# Mutating an antibody Fv against a heavy metal transport/detoxification protein

The target was a heavy metal transport/detoxification protein from the Microgenomates group, possibly a single domain of it: MFDRLKKMFGKSEAPVGTTTWTAHISGMHCGSCAMNIDSALEELDGVIDAHTDYRSNTLTLRVKAEFSTNLENEKKVREIVAGLGYKMEKVER

The starting Fv, numbered sequentially along each chain, was: VH: EVQLVESGGGLVQPGGSLRLSCAASGFTFDVNLIHWVRQAPGKGLEWVSAIFVSSGNTYYADSVKGRFTISRDNSKNTLYLQMNSLRAEDTAVYYCARQEVDEDVVSYREFVWGQGTLVTVSS VL: DIQMTQSPSSLSASVGDRVTITCQASQDVNYRVNWYQQKPGKAPKLLIYDTSNLDTGVPSRFSGSGSGTDFTFTISSLQPEDIATYYCQQYASIKWTFGQGTKVEIK

Predicted starting complex, target first:
Amino acid sequence: MFDRLKKMFGKSEAPVGTTTWTAHISGMHCGSCAMNIDSALEELDGVIDAHTDYRSNTLTLRVKAEFSTNLENEKKVREIVAGLGYKMEKVER
Amino acid sequence: EVQLVESGGGLVQPGGSLRLSCAASGFTFDVNLIHWVRQAPGKGLEWVSAIFVSSGNTYYADSVKGRFTISRDNSKNTLYLQMNSLRAEDTAVYYCARQEVDEDVVSYREFVWGQGTLVTVSS
Amino acid sequence: DIQMTQSPSSLSASVGDRVTITCQASQDVNYRVNWYQQKPGKAPKLLIYDTSNLDTGVPSRFSGSGSGTDFTFTISSLQPEDIATYYCQQYASIKWTFGQGTKVEIK
Repeated sequence: MFDRLKKMFGKSEAPVGTTTWTAHISGMHCGSCAMNIDSALEELDGVIDAHTDYRSNTLTLRVKAEFSTNLENEKKVREIVAGLGYKMEKVER
Repeated sequence: EVQLVESGGGLVQPGGSLRLSCAASGFTFDVNLIHWVRQAPGKGLEWVSAIFVSSGNTYYADSVKGRFTISRDNSKNTLYLQMNSLRAEDTAVYYCARQEVDEDVVSYREFVWGQGTLVTVSS
Repeated sequence: DIQMTQSPSSLSASVGDRVTITCQASQDVNYRVNWYQQKPGKAPKLLIYDTSNLDTGVPSRFSGSGSGTDFTFTISSLQPEDIATYYCQQYASIKWTFGQGTKVEIK
């Protein structure tokens, strides 16, 4: 039985002017998949952190407010997820 | 037919700059992740940088961050690698390589390489 | 970063011999491993994508297998034109990483 849960820790309370996005990610089958998504998204300017839960197929993305108001930024996130071989469903903010 | 052609390599002094080009044809340019990979003489392959052509999102190896900039001009189907503050260890053949990114065809990937262009950094 | 440890660094074999090259990833890369052939002065040529799928026009004597962290590349019957350096590559992350290469020679 594999009991490898990876959780993101070390973030303090969210600064003023941040928002949280939630999305469903289809195609994930391993925890390493989730780590690769998190790493790739955390390199985007305006992303504070990313946490992908392999078991629930959920991406949680904490972003600066100005990131959230730029409509092109959802496209960037979706493209990165697709580049890793997965599909992001519509983002909920 | 998918083709990538690199150009712009040459001899440059340490601390100098050079811009490489990667001209692309035979595929829908905007649905790609395109990489620069280099190979020092007699050495293995080292990943340098990548760009998502549609969004312009970029990624860099730690060894080149702050010195190299990958970019694209979608009207010309061309990618660029601007290399600044060049060092002797940047001497290599530079390849561009294509990885198809298609949200609807996530199980199939095409990997196409150019022929390479030589960069020599020497006094 | 994901490291790819390739073995051996070089080998020498006779025509008709079976050749095996291995690659171990530092973390689970699922099936996202490619194998390339590179001849002197040429770009790397894709032979195998996604662990085991032959690229178009690649002879059937080439094969790949594995999953997760352990991958194997095989030439079932070495031919003179197979003299080259072979590389494994992961693409499970945006940042590609390659094995150090295996130089294959004929004896």

All structures and binding effects described here were computed rather than measured.

## 1. Heavy F52L/Y59K

Heavy F52L/Y59K was predicted to weaken binding greatly. In CDR-H2, Phe52 had packed against the target's helical Glu79, Ile80 and Gly83, while Tyr59 lay against Ala40 and Glu43 and hydrogen-bonded to the Ala40 backbone. The mutant could not be placed reliably. Flat rings may suit these helix surfaces, although the two losses could not be separated.

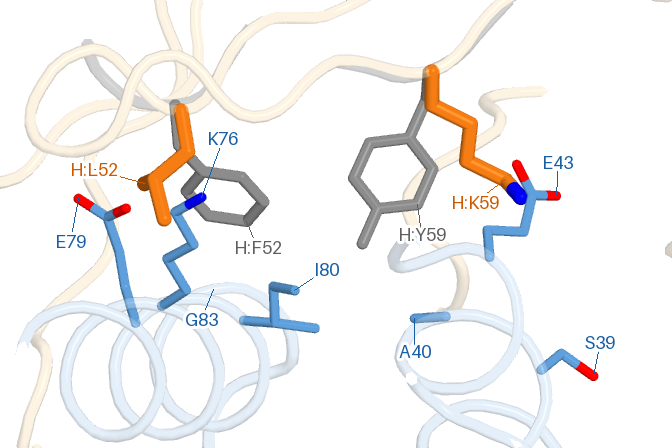
Heavy F52L/Y59K overlaid on the earlier pose near target Ala40, Glu43 and Ile80, with old side chains gray, new ones orange and target residues blue. In every panel, a dashed line is a polar contact in that particular model; a bond that most other predictions lack is treated as absent in the text.

## 2. Heavy D30Q and light R32L

Heavy D30Q with light R32L was predicted to destabilize the complex severely, leaving no dependable pose. Heavy Asp30 had only grazed target Glu79, but light Arg32, in CDR-L1, had hydrogen-bonded to the target's Leu84 backbone and to Tyr86, against which it also packed. Leucine's side chain cannot donate hydrogen bonds, making it the likelier cause.

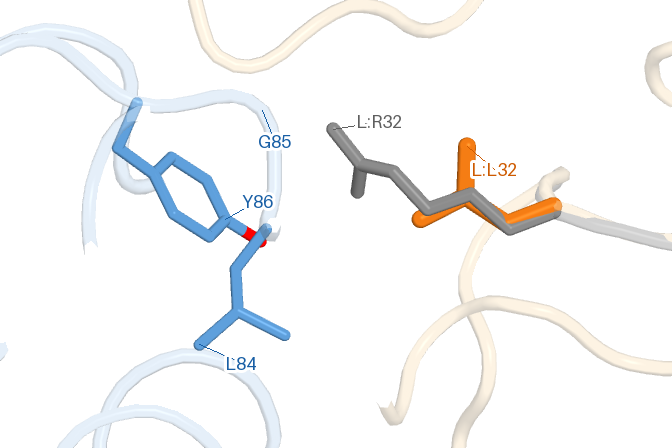
Light R32L overlaid on the earlier pose near target Leu84 and Tyr86.

## 3. Heavy S55T

Heavy S55T alone was predicted to diminish binding sharply. Ser55, in CDR-H2, had hydrogen-bonded to target Glu79 through its backbone and side chain. Threonine keeps the hydroxyl and adds a methyl group, yet the mutant's placement was uncertain. The contacts did not explain why.

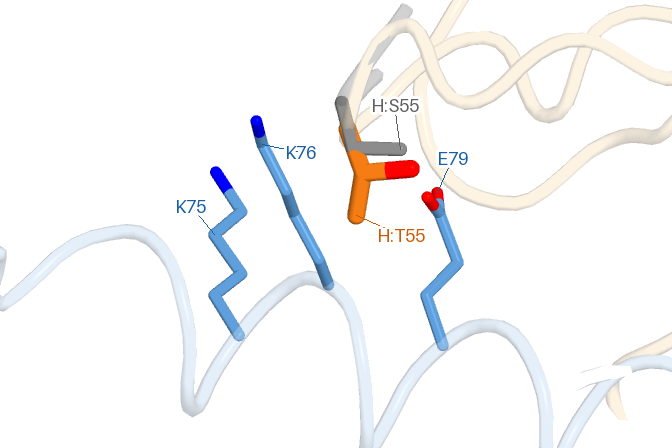
Heavy S55T overlaid on the earlier pose near target Lys76 and Glu79.

## 4. Heavy S55T/R109S

For heavy S55T/R109S, the prediction was much weaker binding, without a trustworthy pose. The added mutation removed a CDR-H3 arginine that had hydrogen-bonded to the target's Ala82 backbone. Since S55T had already done poorly alone, this revealed little about position 109.

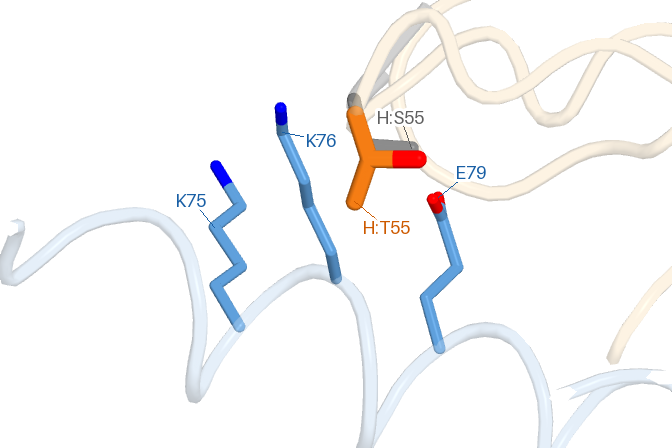
Heavy S55T overlaid on the earlier pose beside target Lys75, Lys76 and Glu79.

## 5. Light R32K

Light R32K left predicted binding essentially unchanged and was not adopted. Lysine preserved the hydrogen bonds to the target's Leu84 backbone and Tyr86 but lost the packing on Tyr86. A long, positively charged donor therefore seemed more important than arginine's flat tip.

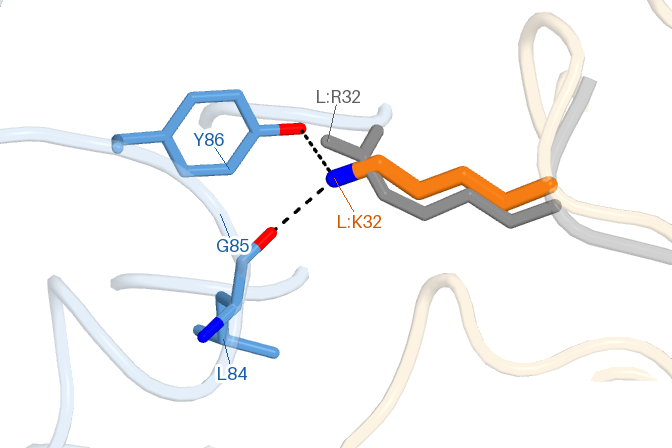
Light R32K beside target Leu84 and Tyr86.

## 6. Light A92L/I94L

Light A92L/I94L was predicted to destabilize the complex. In CDR-L3, the Ala92 backbone had hydrogen-bonded to target Asn36, and Ile94 had rested against target Leu84. No reliable pose emerged. Extra bulk at 92 or altered branching at 94 may have spoiled the fit against these helices.

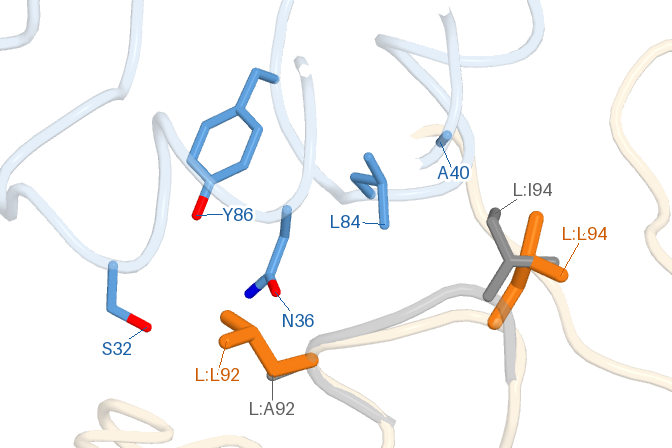
Light A92L/I94L overlaid on the earlier pose near target Asn36 and Leu84.

## 7. Light A92S

With light A92S, binding was predicted to weaken, and the pose was uncertain. Serine could in principle retain alanine's backbone hydrogen bond to target Asn36, so that contact did not explain the loss. The position may tolerate little beyond a methyl group.

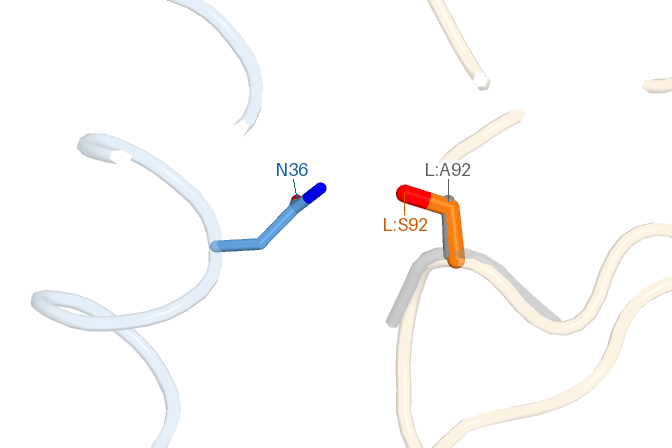
Light A92S overlaid on the earlier pose near target Asn36.

## 8. Heavy S55T and light D28L

Combining heavy S55T with light D28L was predicted to diminish binding greatly, with no convincing placement. Light Asp28, in CDR-L1, had used its backbone to hydrogen-bond to target Ser32. Leucine has the same backbone, and its own effect was hidden by the accompanying S55T.

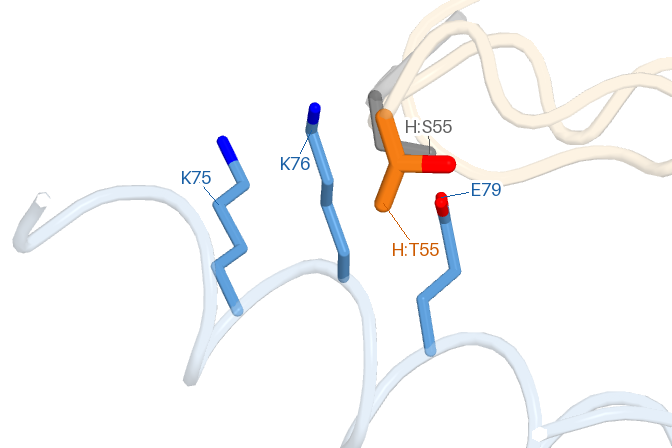
Heavy S55T overlaid on the earlier pose by target Lys75, Lys76 and Glu79.

## 9. Heavy N57T/R109G

Heavy N57T/R109G was predicted to strengthen binding and became the running best. In CDR-H2, Asn57 had packed against target Lys76, whereas Thr57 only brushed Leu44, Lys76, Glu79 and Ile80. Gly109 gave up arginine's bond to the target's Ala82 backbone and made no lasting contact. These thinner contacts did not account for the gain, and neither mutation could be credited alone.

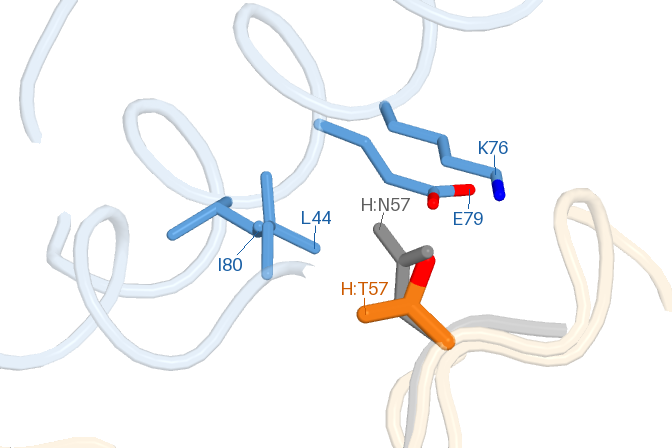
Heavy N57T among target Leu44, Lys76, Glu79 and Ile80.

## 10. Heavy F52L/Y59H

Heavy F52L/Y59H was predicted to destabilize the complex markedly relative to the new running best, and gave no credible pose. Histidine kept a ring at 59 but probably lacked tyrosine's reach to the target's Ala40 backbone. Leucine again replaced the ring over target Ile80 and Gly83, so either change could have been responsible.

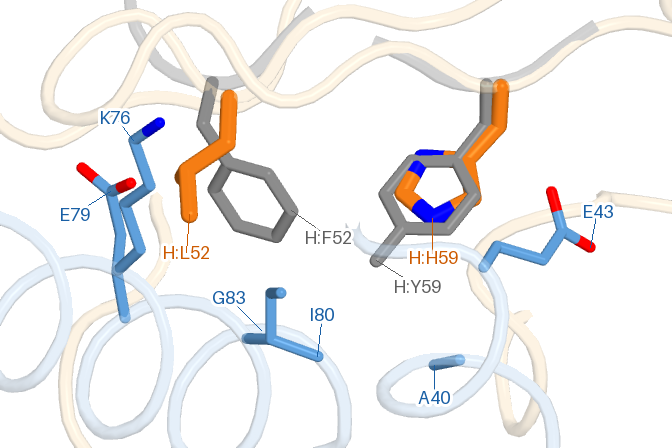
Heavy F52L/Y59H overlaid on the earlier pose near target Ala40, Ile80 and Gly83.

## 11. Light N30D

Light N30D was predicted to boost binding and joined the running best. This CDR-L1 position made only glancing contact with His29, in a target loop, before and after. A carboxylate might be a better partner for histidine than an amide, although the contacts in this comparison showed no difference.

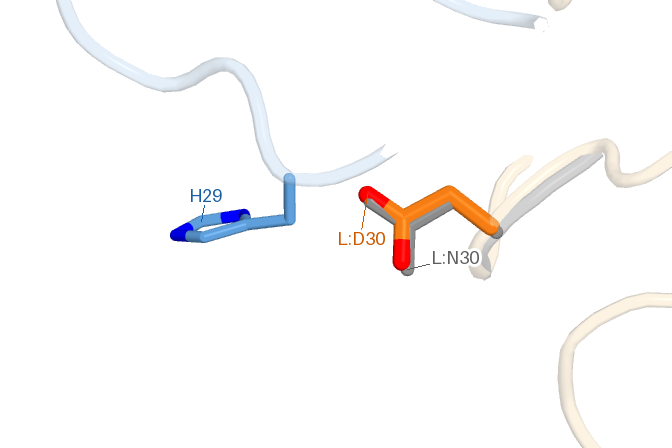
Light N30D beside target His29.

## 12. Heavy Y59I and light S93A

A large drop in predicted binding followed heavy Y59I with light S93A. Heavy Ile59 made no persistent contact, forfeiting tyrosine's hydrogen bond to the target's Ala40 backbone and its packing on Ala40 and Glu43. Light position 93, in CDR-L3, still just skimmed target Asn36 and Leu84. Losing tyrosine was thus the more plausible cause.

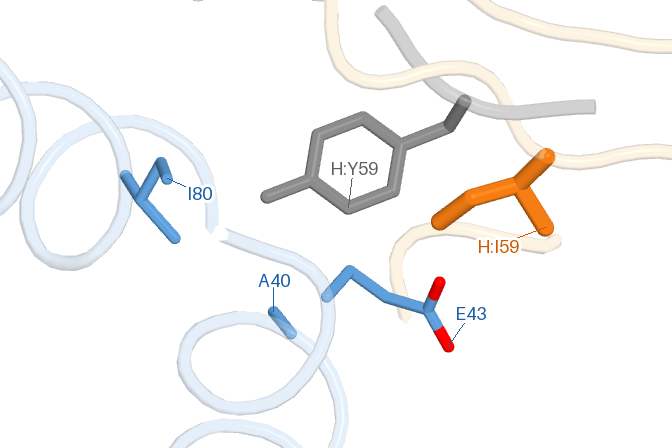
Heavy Y59I near target Ala40, Glu43 and Ile80.

## 13. Heavy S55E

Heavy S55E was predicted to weaken binding drastically, and its pose was unresolved. In the running best, Ser55 packed on target Lys76 and hydrogen-bonded to Glu79. Glutamate would replace a small donor with a longer, negative side chain, probably repelling Glu79.

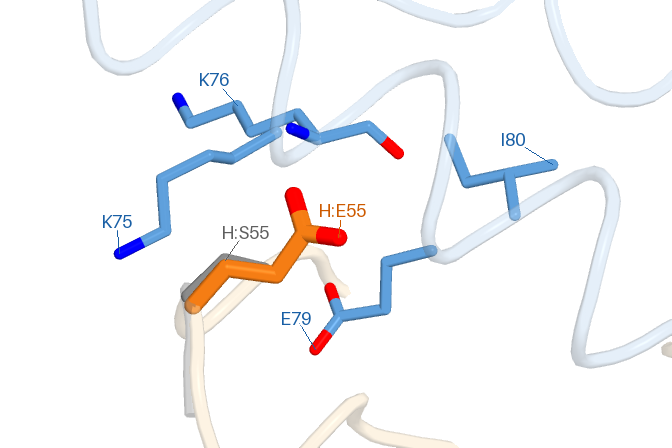
Heavy S55E overlaid on the earlier pose near target Lys76 and Glu79.

## 14. Heavy S55T/G109Y

Heavy S55T/G109Y was predicted to stabilize the complex and was carried forward. Thr55 kept the hydrogen bond to target Glu79 and extended its packing from Lys76 to Lys75 and Glu79, while heavy Ser54 regained a hydrogen bond to Lys75. Where glycine had made no stable contact, Tyr109 lay against the target's loop residue Gly85 and hydrogen-bonded to its backbone.

Neither mutation was isolated on this background. The earlier losses with S55T suggested that its effect depended on context, perhaps on nearby Thr57, or that Tyr109 outweighed a cost.

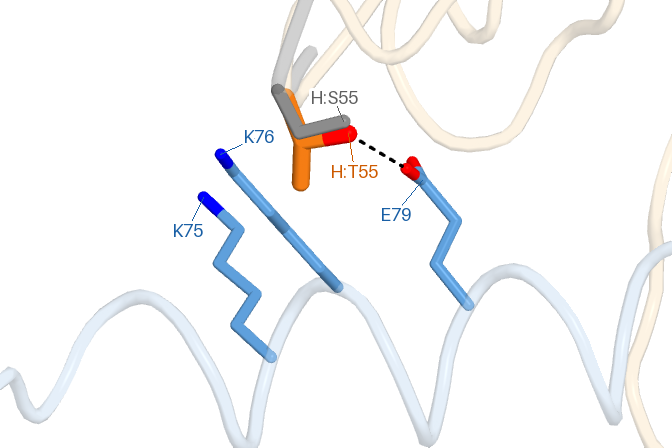
Heavy S55T beside target Lys75, Lys76 and Glu79.

## 15. Heavy D104G/Y109F

Heavy D104G/Y109F was predicted to diminish binding substantially. Position 104, in CDR-H3, had only marginal contact with the target's strand residue Lys87 either way. Phe109 lost the bond to the Gly85 backbone and merely grazed Gly83 and Gly85, and the pose shifted. Tyrosine's hydroxyl may have anchored the ring, though a flexible Gly104 could also have unsettled the loop.

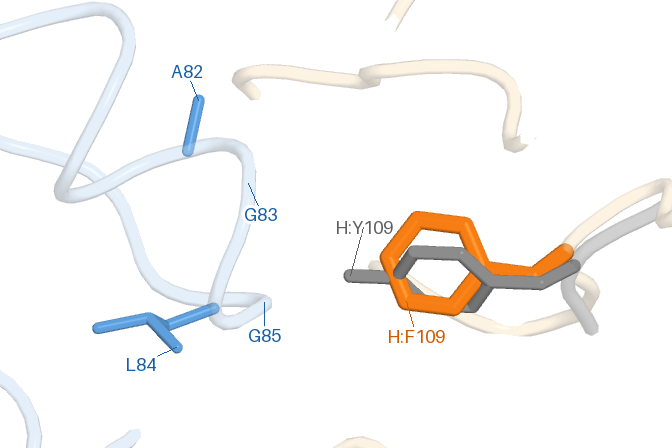
Heavy Y109F near target Gly83 and Gly85.

## 16. Light R32F

Light R32F was predicted to destabilize the complex severely and could not be placed with confidence. Phenylalanine might stack on target Tyr86, but it cannot reproduce arginine's hydrogen bonds to that residue and the Leu84 backbone. Alongside the tolerated lysine, this suggested that polar contacts mattered more here than packing.

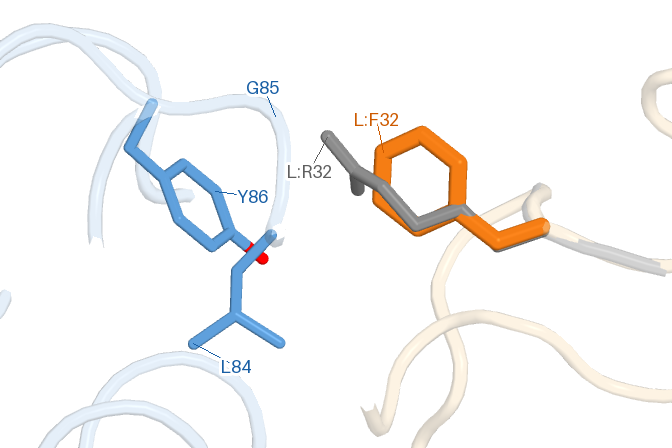
Light R32F overlaid on the earlier pose near target Leu84 and Tyr86.

## What the predictions favor

The best design was mutant 14, carrying heavy S55T/N57T/R109Y and light N30D: VH: EVQLVESGGGLVQPGGSLRLSCAASGFTFDVNLIHWVRQAPGKGLEWVSAIFVSTGTTYYADSVKGRFTISRDNSKNTLYLQMNSLRAEDTAVYYCARQEVDEDVVSYYEFVWGQGTLVTVSS VL: DIQMTQSPSSLSASVGDRVTITCQASQDVDYRVNWYQQKPGKAPKLLIYDTSNLDTGVPSRFSGSGSGTDFTFTISSLQPEDIATYYCQQYASIKWTFGQGTKVEIK

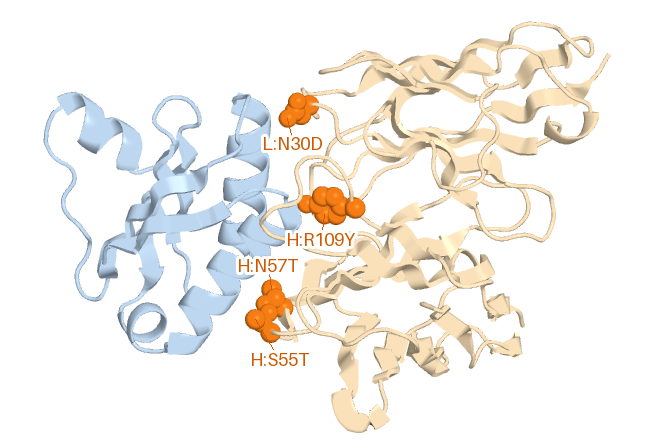
The whole final complex, with the target pale blue, the binder pale orange and side chains that differ from the start as orange spheres.

Its predicted binding was far stronger than the starting design's, with a moderately confident interface.

On the heavy chain, the predictions favored aromatic side chains: Phe52 over target Ile80 and Gly83, Tyr59 reaching the Ala40 backbone and Tyr109 reaching the Gly85 backbone. Small hydroxyl residues at 54 and 55 suited target Lys75 and Glu79, with threonine succeeding only alongside other mutations.

On the light chain, they favored arginine or lysine at 32 for the target's Leu84 backbone and Tyr86, alanine at 92 beside Asn36, and aspartate at 30, which hydrogen-bonded to His29 in the final model. Light Gln27 and Asp28 held target Ser32, light Ile94 covered Leu84, and light Lys95 formed a salt bridge with Glu43, though none was tested alone.

The predictions disfavored an acid at heavy 55, nonpolar residues at light 32 and enlargement of light Ala92. Every mutant that replaced heavy Phe52, Tyr59 or Tyr109 also lost predicted binding, although each carried a second mutation.